# Mutating a nanobody against a DUF3833 family protein

The target, a DUF3833 family protein from Sphingomonas: MRLAPAALGALVLAATPAAAAFNPVEFFRGRTHGEGTLKIIFQSTKTMSVDSEGSTEKDGTLLLKQVIHEPSKPPRVRYWRMRQTGSHSFAGTLTDAAGPVRVDVNGDEVRIRYTATNNLDFDQLLTPQGPDRVHNVMKIKRFGFTVAHYDEFIRKLD

The starting nanobody, numbered sequentially along the chain: EVQLVESGGRLVRTGGSLRLSCAASGFTFRNYLAGWFRQAPGKEREVVAAILVSLGSTTHASFVKGRFTISRDNAKNTVYLQMNSLKPEDTAVYYCAAEDLTKFSVFPTLAYWGQGTQVTVSS

Predicted complex (target, then binder):
């Protein structure tokens, strides 16, 4: 190519699409594994892990089974359903949620907020860290007061 | 026996002030998250304010915007809600709730609740 380095750079700048926005429906399809720390105020930090398996239902909805491992407790199972409703919008449900799950997309970050059936409010932020890794930071609120934080790194296994 | 008893609810005029009290018995508030909630007829219960009793840190709902203040008196084992500039929309049953944060779990725990005290704000 006879073009100067600037022309080659311009082709790269003009032709390279922005990195695809993080899509949680696609990321969680198949198996994922998360490891994280739970800090509840006035308690010592606990380690947790989450094994997840996502499948696609007939209407394109992600059905995500999560198996949550807490120290000294039996594993706990919960299910997400999440459907893409537009290029930058999602709708979802969670078996632990008492009401609507709110999903807000800002660039490649996905914020998920819900109230659980035990009246805890969850506010989690998913940030991609490459095609196979997501950072999940979660605030857990009681009476509007943040009482716990959960910090998790999730890796695709498939 | 663990109890929370609210008191101080009454009829007041618009613009008036009122202080609610929540006295605890059978436990000490020290390591608790305490809060005030309200419920108008036909509406869902909503959080008004909360206090982390040992540290004194507080939160307040935006709809009270500087009109209400939660506080505590550890010597009396009591949490208060000071309500100023009252409006008719503040009419509700006010409930106190508390939860022991040293035993807190993200999955099963329920707060202790009082039976409520009526606040009525007339125009």
């Amino acid at each position: 190519m006879r073009l100067a380095p600037a022309a080659l750079g311009a082709l790269v700048l003009a032709a390279t699409p922005a990195a695809a926005a993080f899509n949680p429906v696609e990321f969680f399809r198949g198996r994922t594994h998360g490891e994280g720390t739970l800090k509840i105020i006035f308690q010592s930090t606990k380690t947790m892990s989450v094994d997840s398996e996502g499948s696609t239902e007939k209407d394109g909805t992600l059905l995500l089974k999560q198996v949550i491992h807490e120290p000294s407790k039996p594993p706990r199972v919960r299910y997400w359903r999440m459907r893409q409703t537009g290029s930058h919008s999602f709708a979802g449900t969670l078996t632990d949620a008492a009401g609507p799950v709110r999903v807000d997309v800002n660039g490649d970050e996905v914020r998920i907020r819900y109230t659980a059936t035990n009246n805890l409010d969850f506010d989690q932020l998913l940030t991609p860290q490459g095609p196979d890794r997501v950072h999940n930071v979660m605030k857990i609120k009681r009476f509007g007061f943040t009482v716990a934080h959960y910090d998790e790194f999730i890796r695709k296994l498939d | 026996e663990v109890q929370l008893v609210e008191s101080g609810g009454r009829l007041v005029r618009t613009g008036g002030s009122l202080r609610l009290s929540c006295a605890a018995s059978g436990f000490t508030f020290r390591n608790y998250l305490a809060g005030w909630f309200r419920q108008a007829p036909g509406k869902e219960r909503e959080v008004v304010a909360a206090i982390l009793v040992s540290l004194g840190s507080t939160t307040h709902a935006s709809f009270v915007k500087g009109r209400f203040t939660i506080s505590r008196d550890n010597a009396k084992n009591t949490v208060y809600l000071q309500m100023n500039s009252l409006k008719p929309e503040d009419t509700a049953v006010y409930y106190c709730a508390a939860e022991d944060l040293t035993k807190f779990s993200v999955f099963p725990t329920l707060a202790y609740w009082g039976q409520g005290t009526q606040v009525t704000v007339s125009s």

All structures and binding effects described here were computed predictions, not laboratory measurements.

## Round 1: V106I and T109N

The CDR3 mutations V106I and T109N were expected to enhance affinity over the starting design. Isoleucine kept valine's backbone hydrogen bond to target N118 and its contact with I140, but lost L38. Position 109 only grazed the target before and after, so the contacts did not explain the gain. This design became the parent, the base for further mutations.

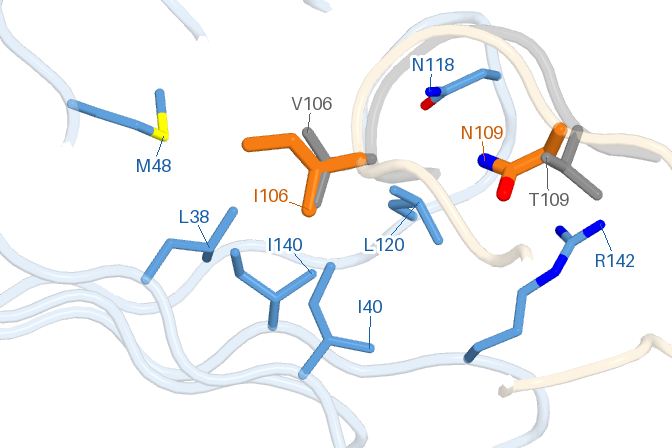
V106I and T109N near target L38, N118, I140 and R142, with old side chains gray, new ones orange and target residues blue. Each close-up shows one of several predicted models, with close polar atoms joined by dashes; only those that persist from model to model count as bonds in the text.

## Round 2: L52K and K103T

L52K with K103T was predicted to be severely damaging, and both were dropped. CDR2 position 52 still lay against target F145, while position 103 still only brushed target Q43. A charged lysine may have suited the aromatic surface poorly, though neither mutation was tested alone.

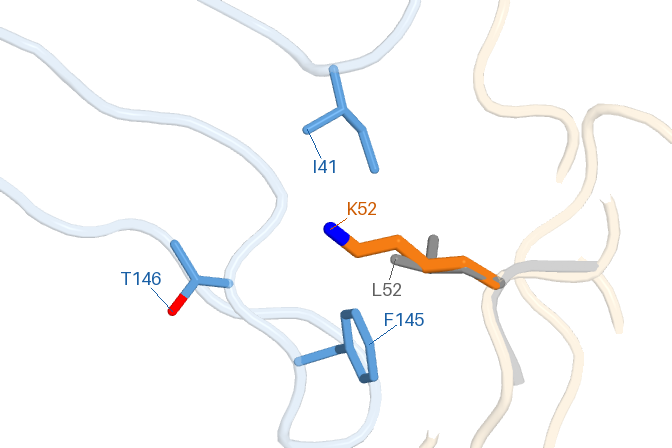
L52K beside target I41, F145 and T146.

## Round 3: T102A and F104L

T102A and F104L were expected to reduce affinity sharply, so the parent stood. Both CDR3 positions kept their backbone hydrogen bonds to target Q43. However, phenylalanine had reached target I40, L120, R142 and V147, whereas leucine reached only I40 and V147, possibly leaving this largely hydrophobic patch underfilled.

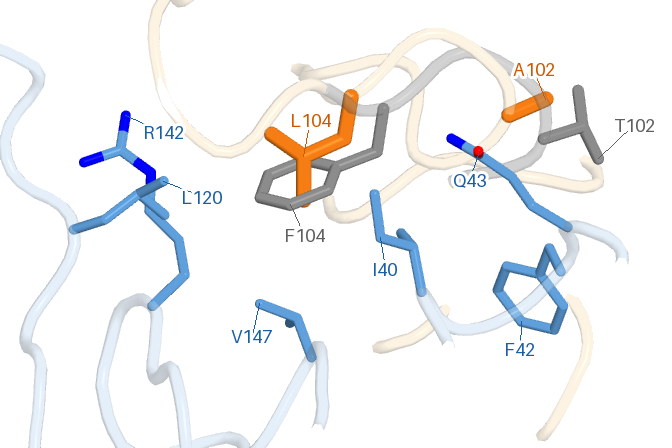
T102A and F104L with target I40, Q43, L120 and V147.

## Round 4: R30N and F104L

Pairing R30N with F104L gave a predicted weaker binder, which was set aside. CDR1 position 30 had no lasting target contact in either form. Leucine again lost target L120 and R142, making it the likelier cause, despite a new contact between binder P108 and target N118.

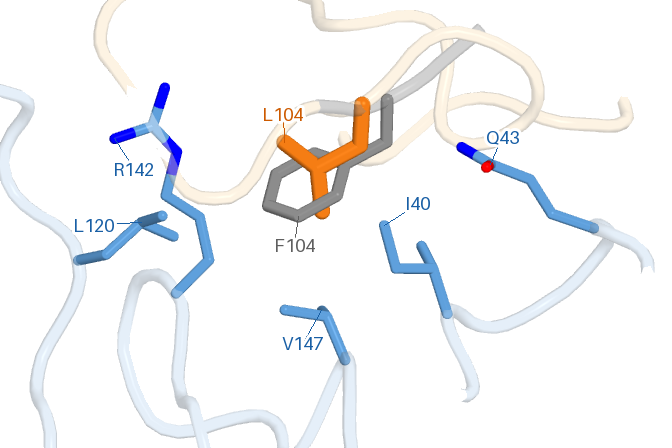
F104L among target I40, L120, R142 and V147.

## Round 5: L101W and I106L

L101W and I106L were predicted to be damaging and were not kept. Tryptophan retained target I41, F42 and V147 and added I40, L120 and R142, while L106 regained target L38. Meanwhile, binder F104 lost target R142 and V147, suggesting that the bulky tryptophan competed with its neighbor for the same surface.

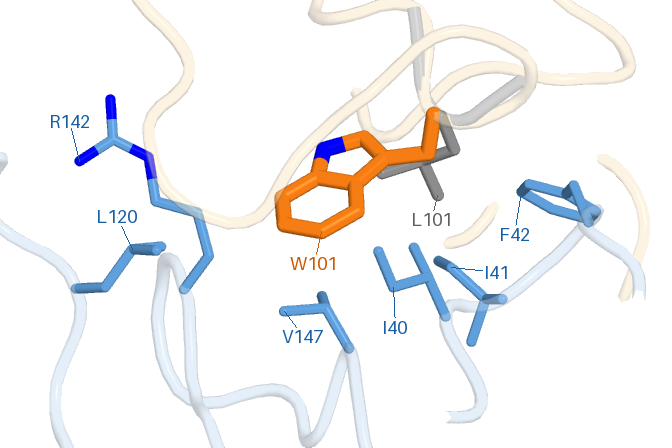
L101W with target I40, I41, F42, R142 and V147.

## Round 6: T58V and L101N

The T58V and L101N variant was expected to be a much weaker binder and was discarded. It could not be placed reliably on the target, so its contacts were unknown. In the parent, T58 had only skimmed target F145, while L101 had rested against I41, F42 and V147, a greasy cluster probably ill suited to polar asparagine.

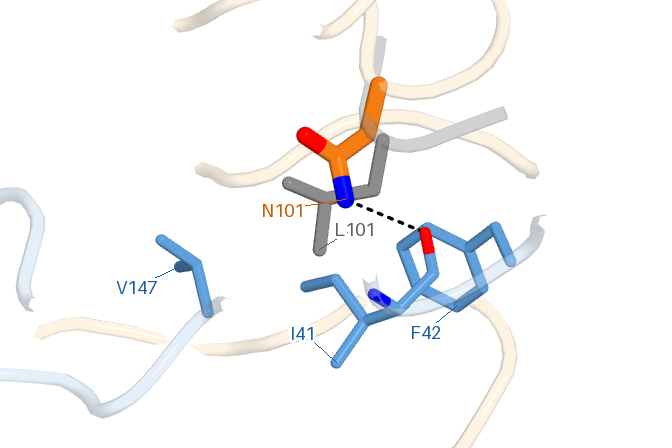
L101N with target I41, F42 and V147.

## Round 7: F104S and S105Q

F104S and S105Q were expected to reduce affinity, leaving the parent in place. Serine at 104 kept the backbone bond to target Q43 but none of the ring's packing, and glutamine at 105 lost the hydrogen bond to target K73. New contacts from binder I106 and F107 apparently did not compensate.

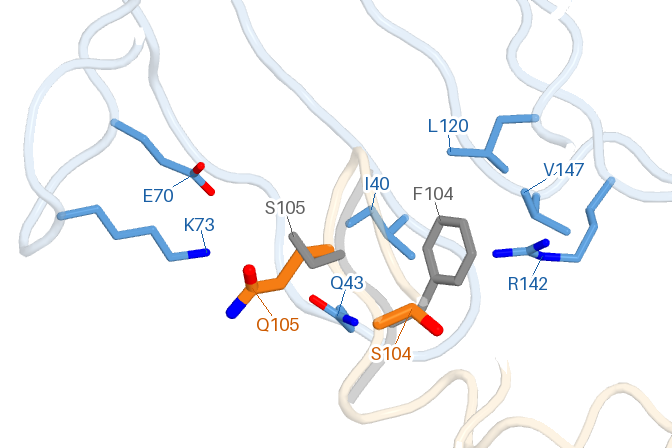
F104S and S105Q near target I40, Q43, K73 and L120.

## Round 8: F104L and S105N

F104L with S105N was predicted to be highly damaging and was rejected. Leucine gave up target L120 and R142, and asparagine failed to keep serine's hydrogen bond to target K73. In this parent, the neighboring losses may have compounded each other.

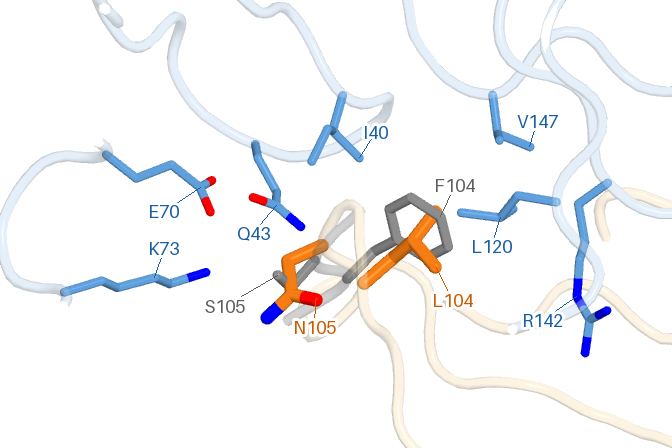
F104L and S105N near target K73, L120 and R142.

## Round 9: N31D and S54D

A large drop in affinity was predicted for N31D and S54D, and neither was retained. These CDR1 and CDR2 positions had lightly touched target F42, whereas the aspartates made no persistent contact. Negative charge near a hydrophobic ring may have been unfavorable, but such faint contacts hardly explained the size of the drop.

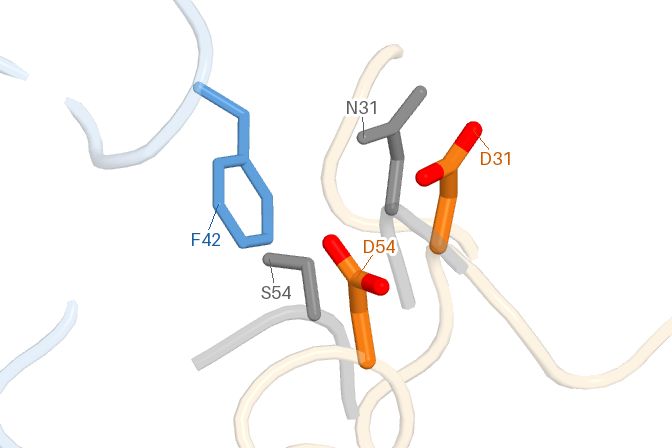
N31D and S54D with target F42.

## Round 10: L110N and A111V

L110N and A111V were predicted to be advantageous, and both entered the parent. Alanine at 111 had scarcely reached target F143, while the larger valine settled against its ring. That packing plausibly helped, although position 110, without stable target contact in either form, could have influenced the shape of CDR3.

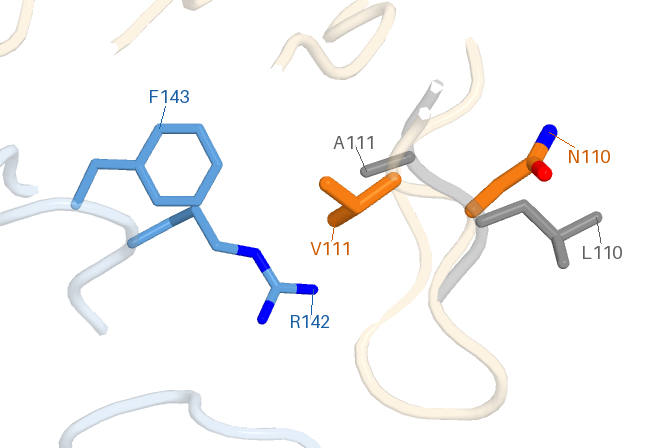
L110N and A111V with target R142 and F143.

## Round 11: A34V and T102A

A34V and T102A were predicted to be tolerated, with no gain to carry forward. Position 34 stayed at the fringe of target F143. Position 102 bonded to target Q43 through its backbone, which likely explained why alanine could stand in for threonine.

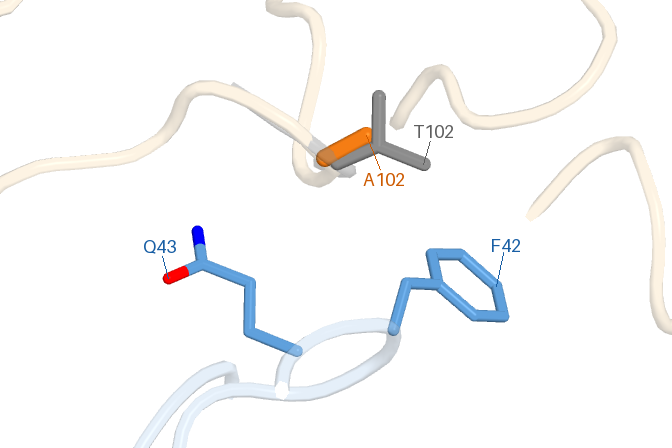
T102A beside target F42 and Q43.

## Round 12: L52I and P108E

L52I and P108E were expected to enhance affinity greatly, giving a new parent. Isoleucine preserved leucine's hydrophobic contacts with target F42 and F145. Proline at 108 had made no consistent contact, but glutamate formed backbone hydrogen bonds to target N118 and R142. Replacing proline frees a backbone NH and loosens the loop's geometry, which may have enabled these bonds, though the pair's contributions were not separated.

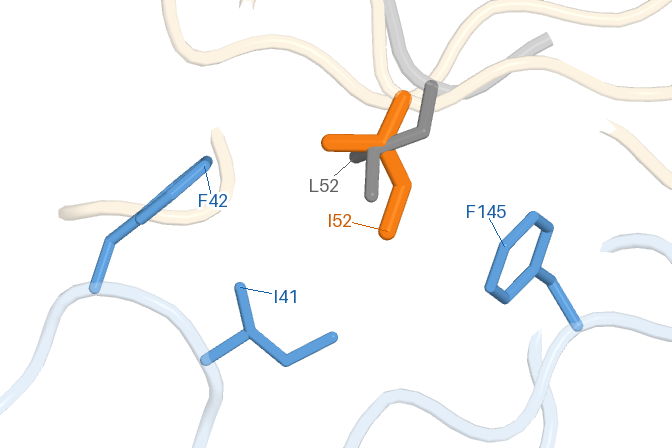
L52I beside target I41, F42 and F145.

## Round 13: F104L and N109P

With F104L and N109P, the design was expected to be a weaker binder and was passed over. Leucine lost target L120, and proline lost asparagine's hydrogen bond to the backbone of target N118. Binder E108 also lost its backbone bonds while gaining a salt bridge to target R76, suggesting that proline had rearranged this stretch.

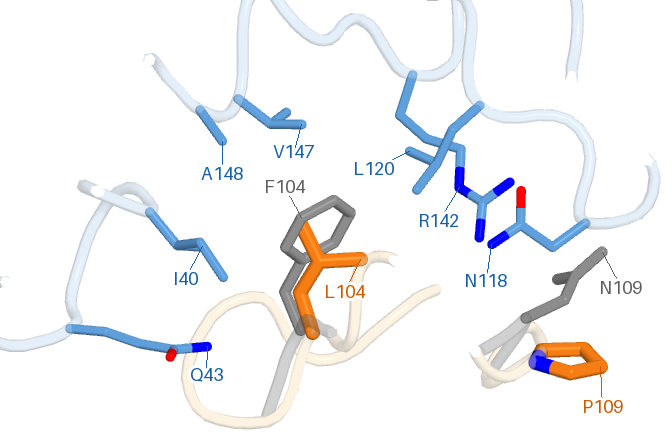
F104L and N109P with target I40, N118, L120 and R142.

## Round 14: A97G and S105Y

A97G and S105Y left predicted affinity about the same, so the parent remained. Glycine gave up most of alanine's contact with target F143. Serine at 105 had only grazed the target in this parent, whereas tyrosine leaned on target E70 and K73 and hydrogen-bonded to E70. The loss and gain may have cancelled.

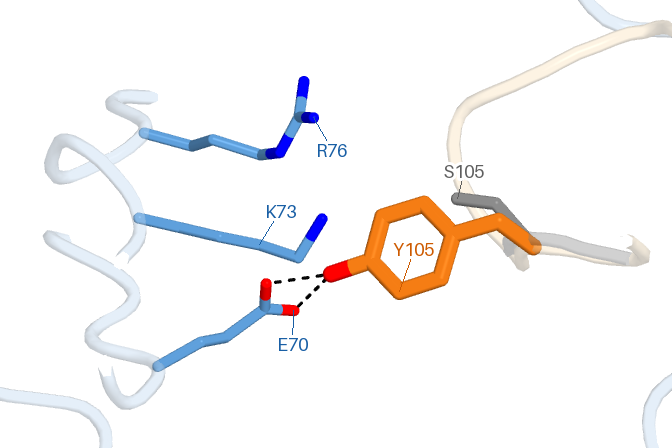
S105Y near target E70, K73 and R76.

## Round 15: F104L and S105N

On the current parent, F104L and S105N were predicted to be tolerated, unlike in round 8, but were not adopted. Leucine still lost target L120. This time, however, F104 had no packing with target R142 to lose, and S105 no hydrogen bond to target K73. The bonds at binder positions 108 and 109 may also have made the loop less dependent on phenylalanine.

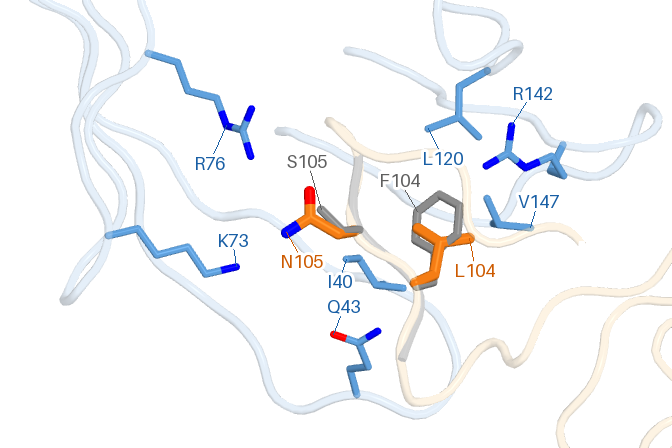
F104L and S105N with target I40, K73, L120 and V147.

## Round 16: T102R and I106V

T102R and I106V were expected to leave affinity essentially unchanged and were not carried forward. Arginine kept the backbone bond to target Q43. The shorter valine lost target M48 but held L38, I140 and the backbone bond to N118, which apparently sufficed.

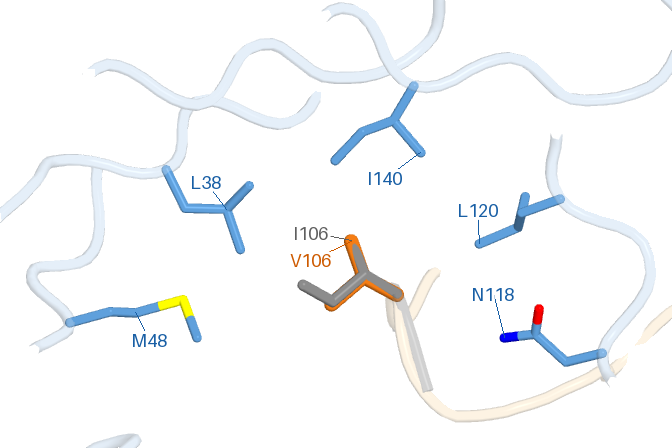
I106V among target L38, M48, N118 and I140.

## The best design and what the target wants

The round 12 design was the best overall and was expected to be a much stronger binder than the start. It carried L52I, V106I, P108E, T109N, L110N and A111V.

Its sequence: EVQLVESGGRLVRTGGSLRLSCAASGFTFRNYLAGWFRQAPGKEREVVAAIIVSLGSTTHASFVKGRFTISRDNAKNTVYLQMNSLKPEDTAVYYCAAEDLTKFSIFENNVYWGQGTQVTVSS

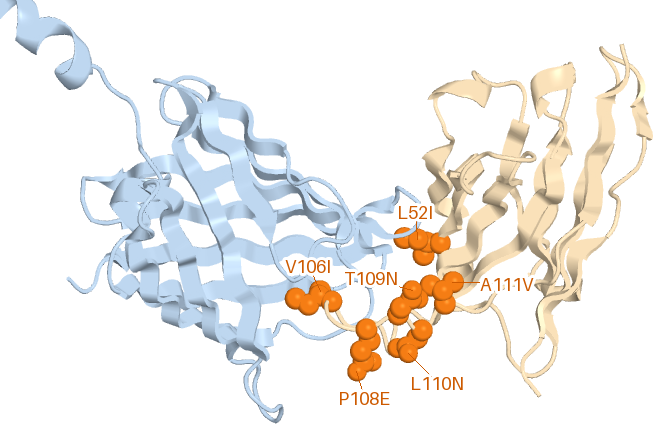
The final complex, with the target pale blue, the binder pale orange and side chains that differ from the start as orange spheres.

The predictions favored hydrophobic cover for the target's loop phenylalanines. In the confidently modelled final interface, binder L33, F37, V47, A50, A97 and V111 surrounded target F143, while I52 bridged target F42 and F145. Leucine at binder position 101 covered target F42 and V147, and binder E99 formed a salt bridge with target R142.

Further along CDR3, they favored phenylalanine at 104 as the most dependable match for target I40, L120 and V147, although leucine was tolerated in one setting. Isoleucine or valine suited position 106. Backbone bonds tied the loop to target Q43 and N118, with position 102 accepting varied side chains, and the favored design placed polar E108 and N109 beside N118.

Because mutations came in pairs, the warnings remain inferences. The predictions argued against lysine at binder position 52, aspartates at 31 and 54 together, polar or oversized residues at 101, serine at 104, and proline at 108 or 109.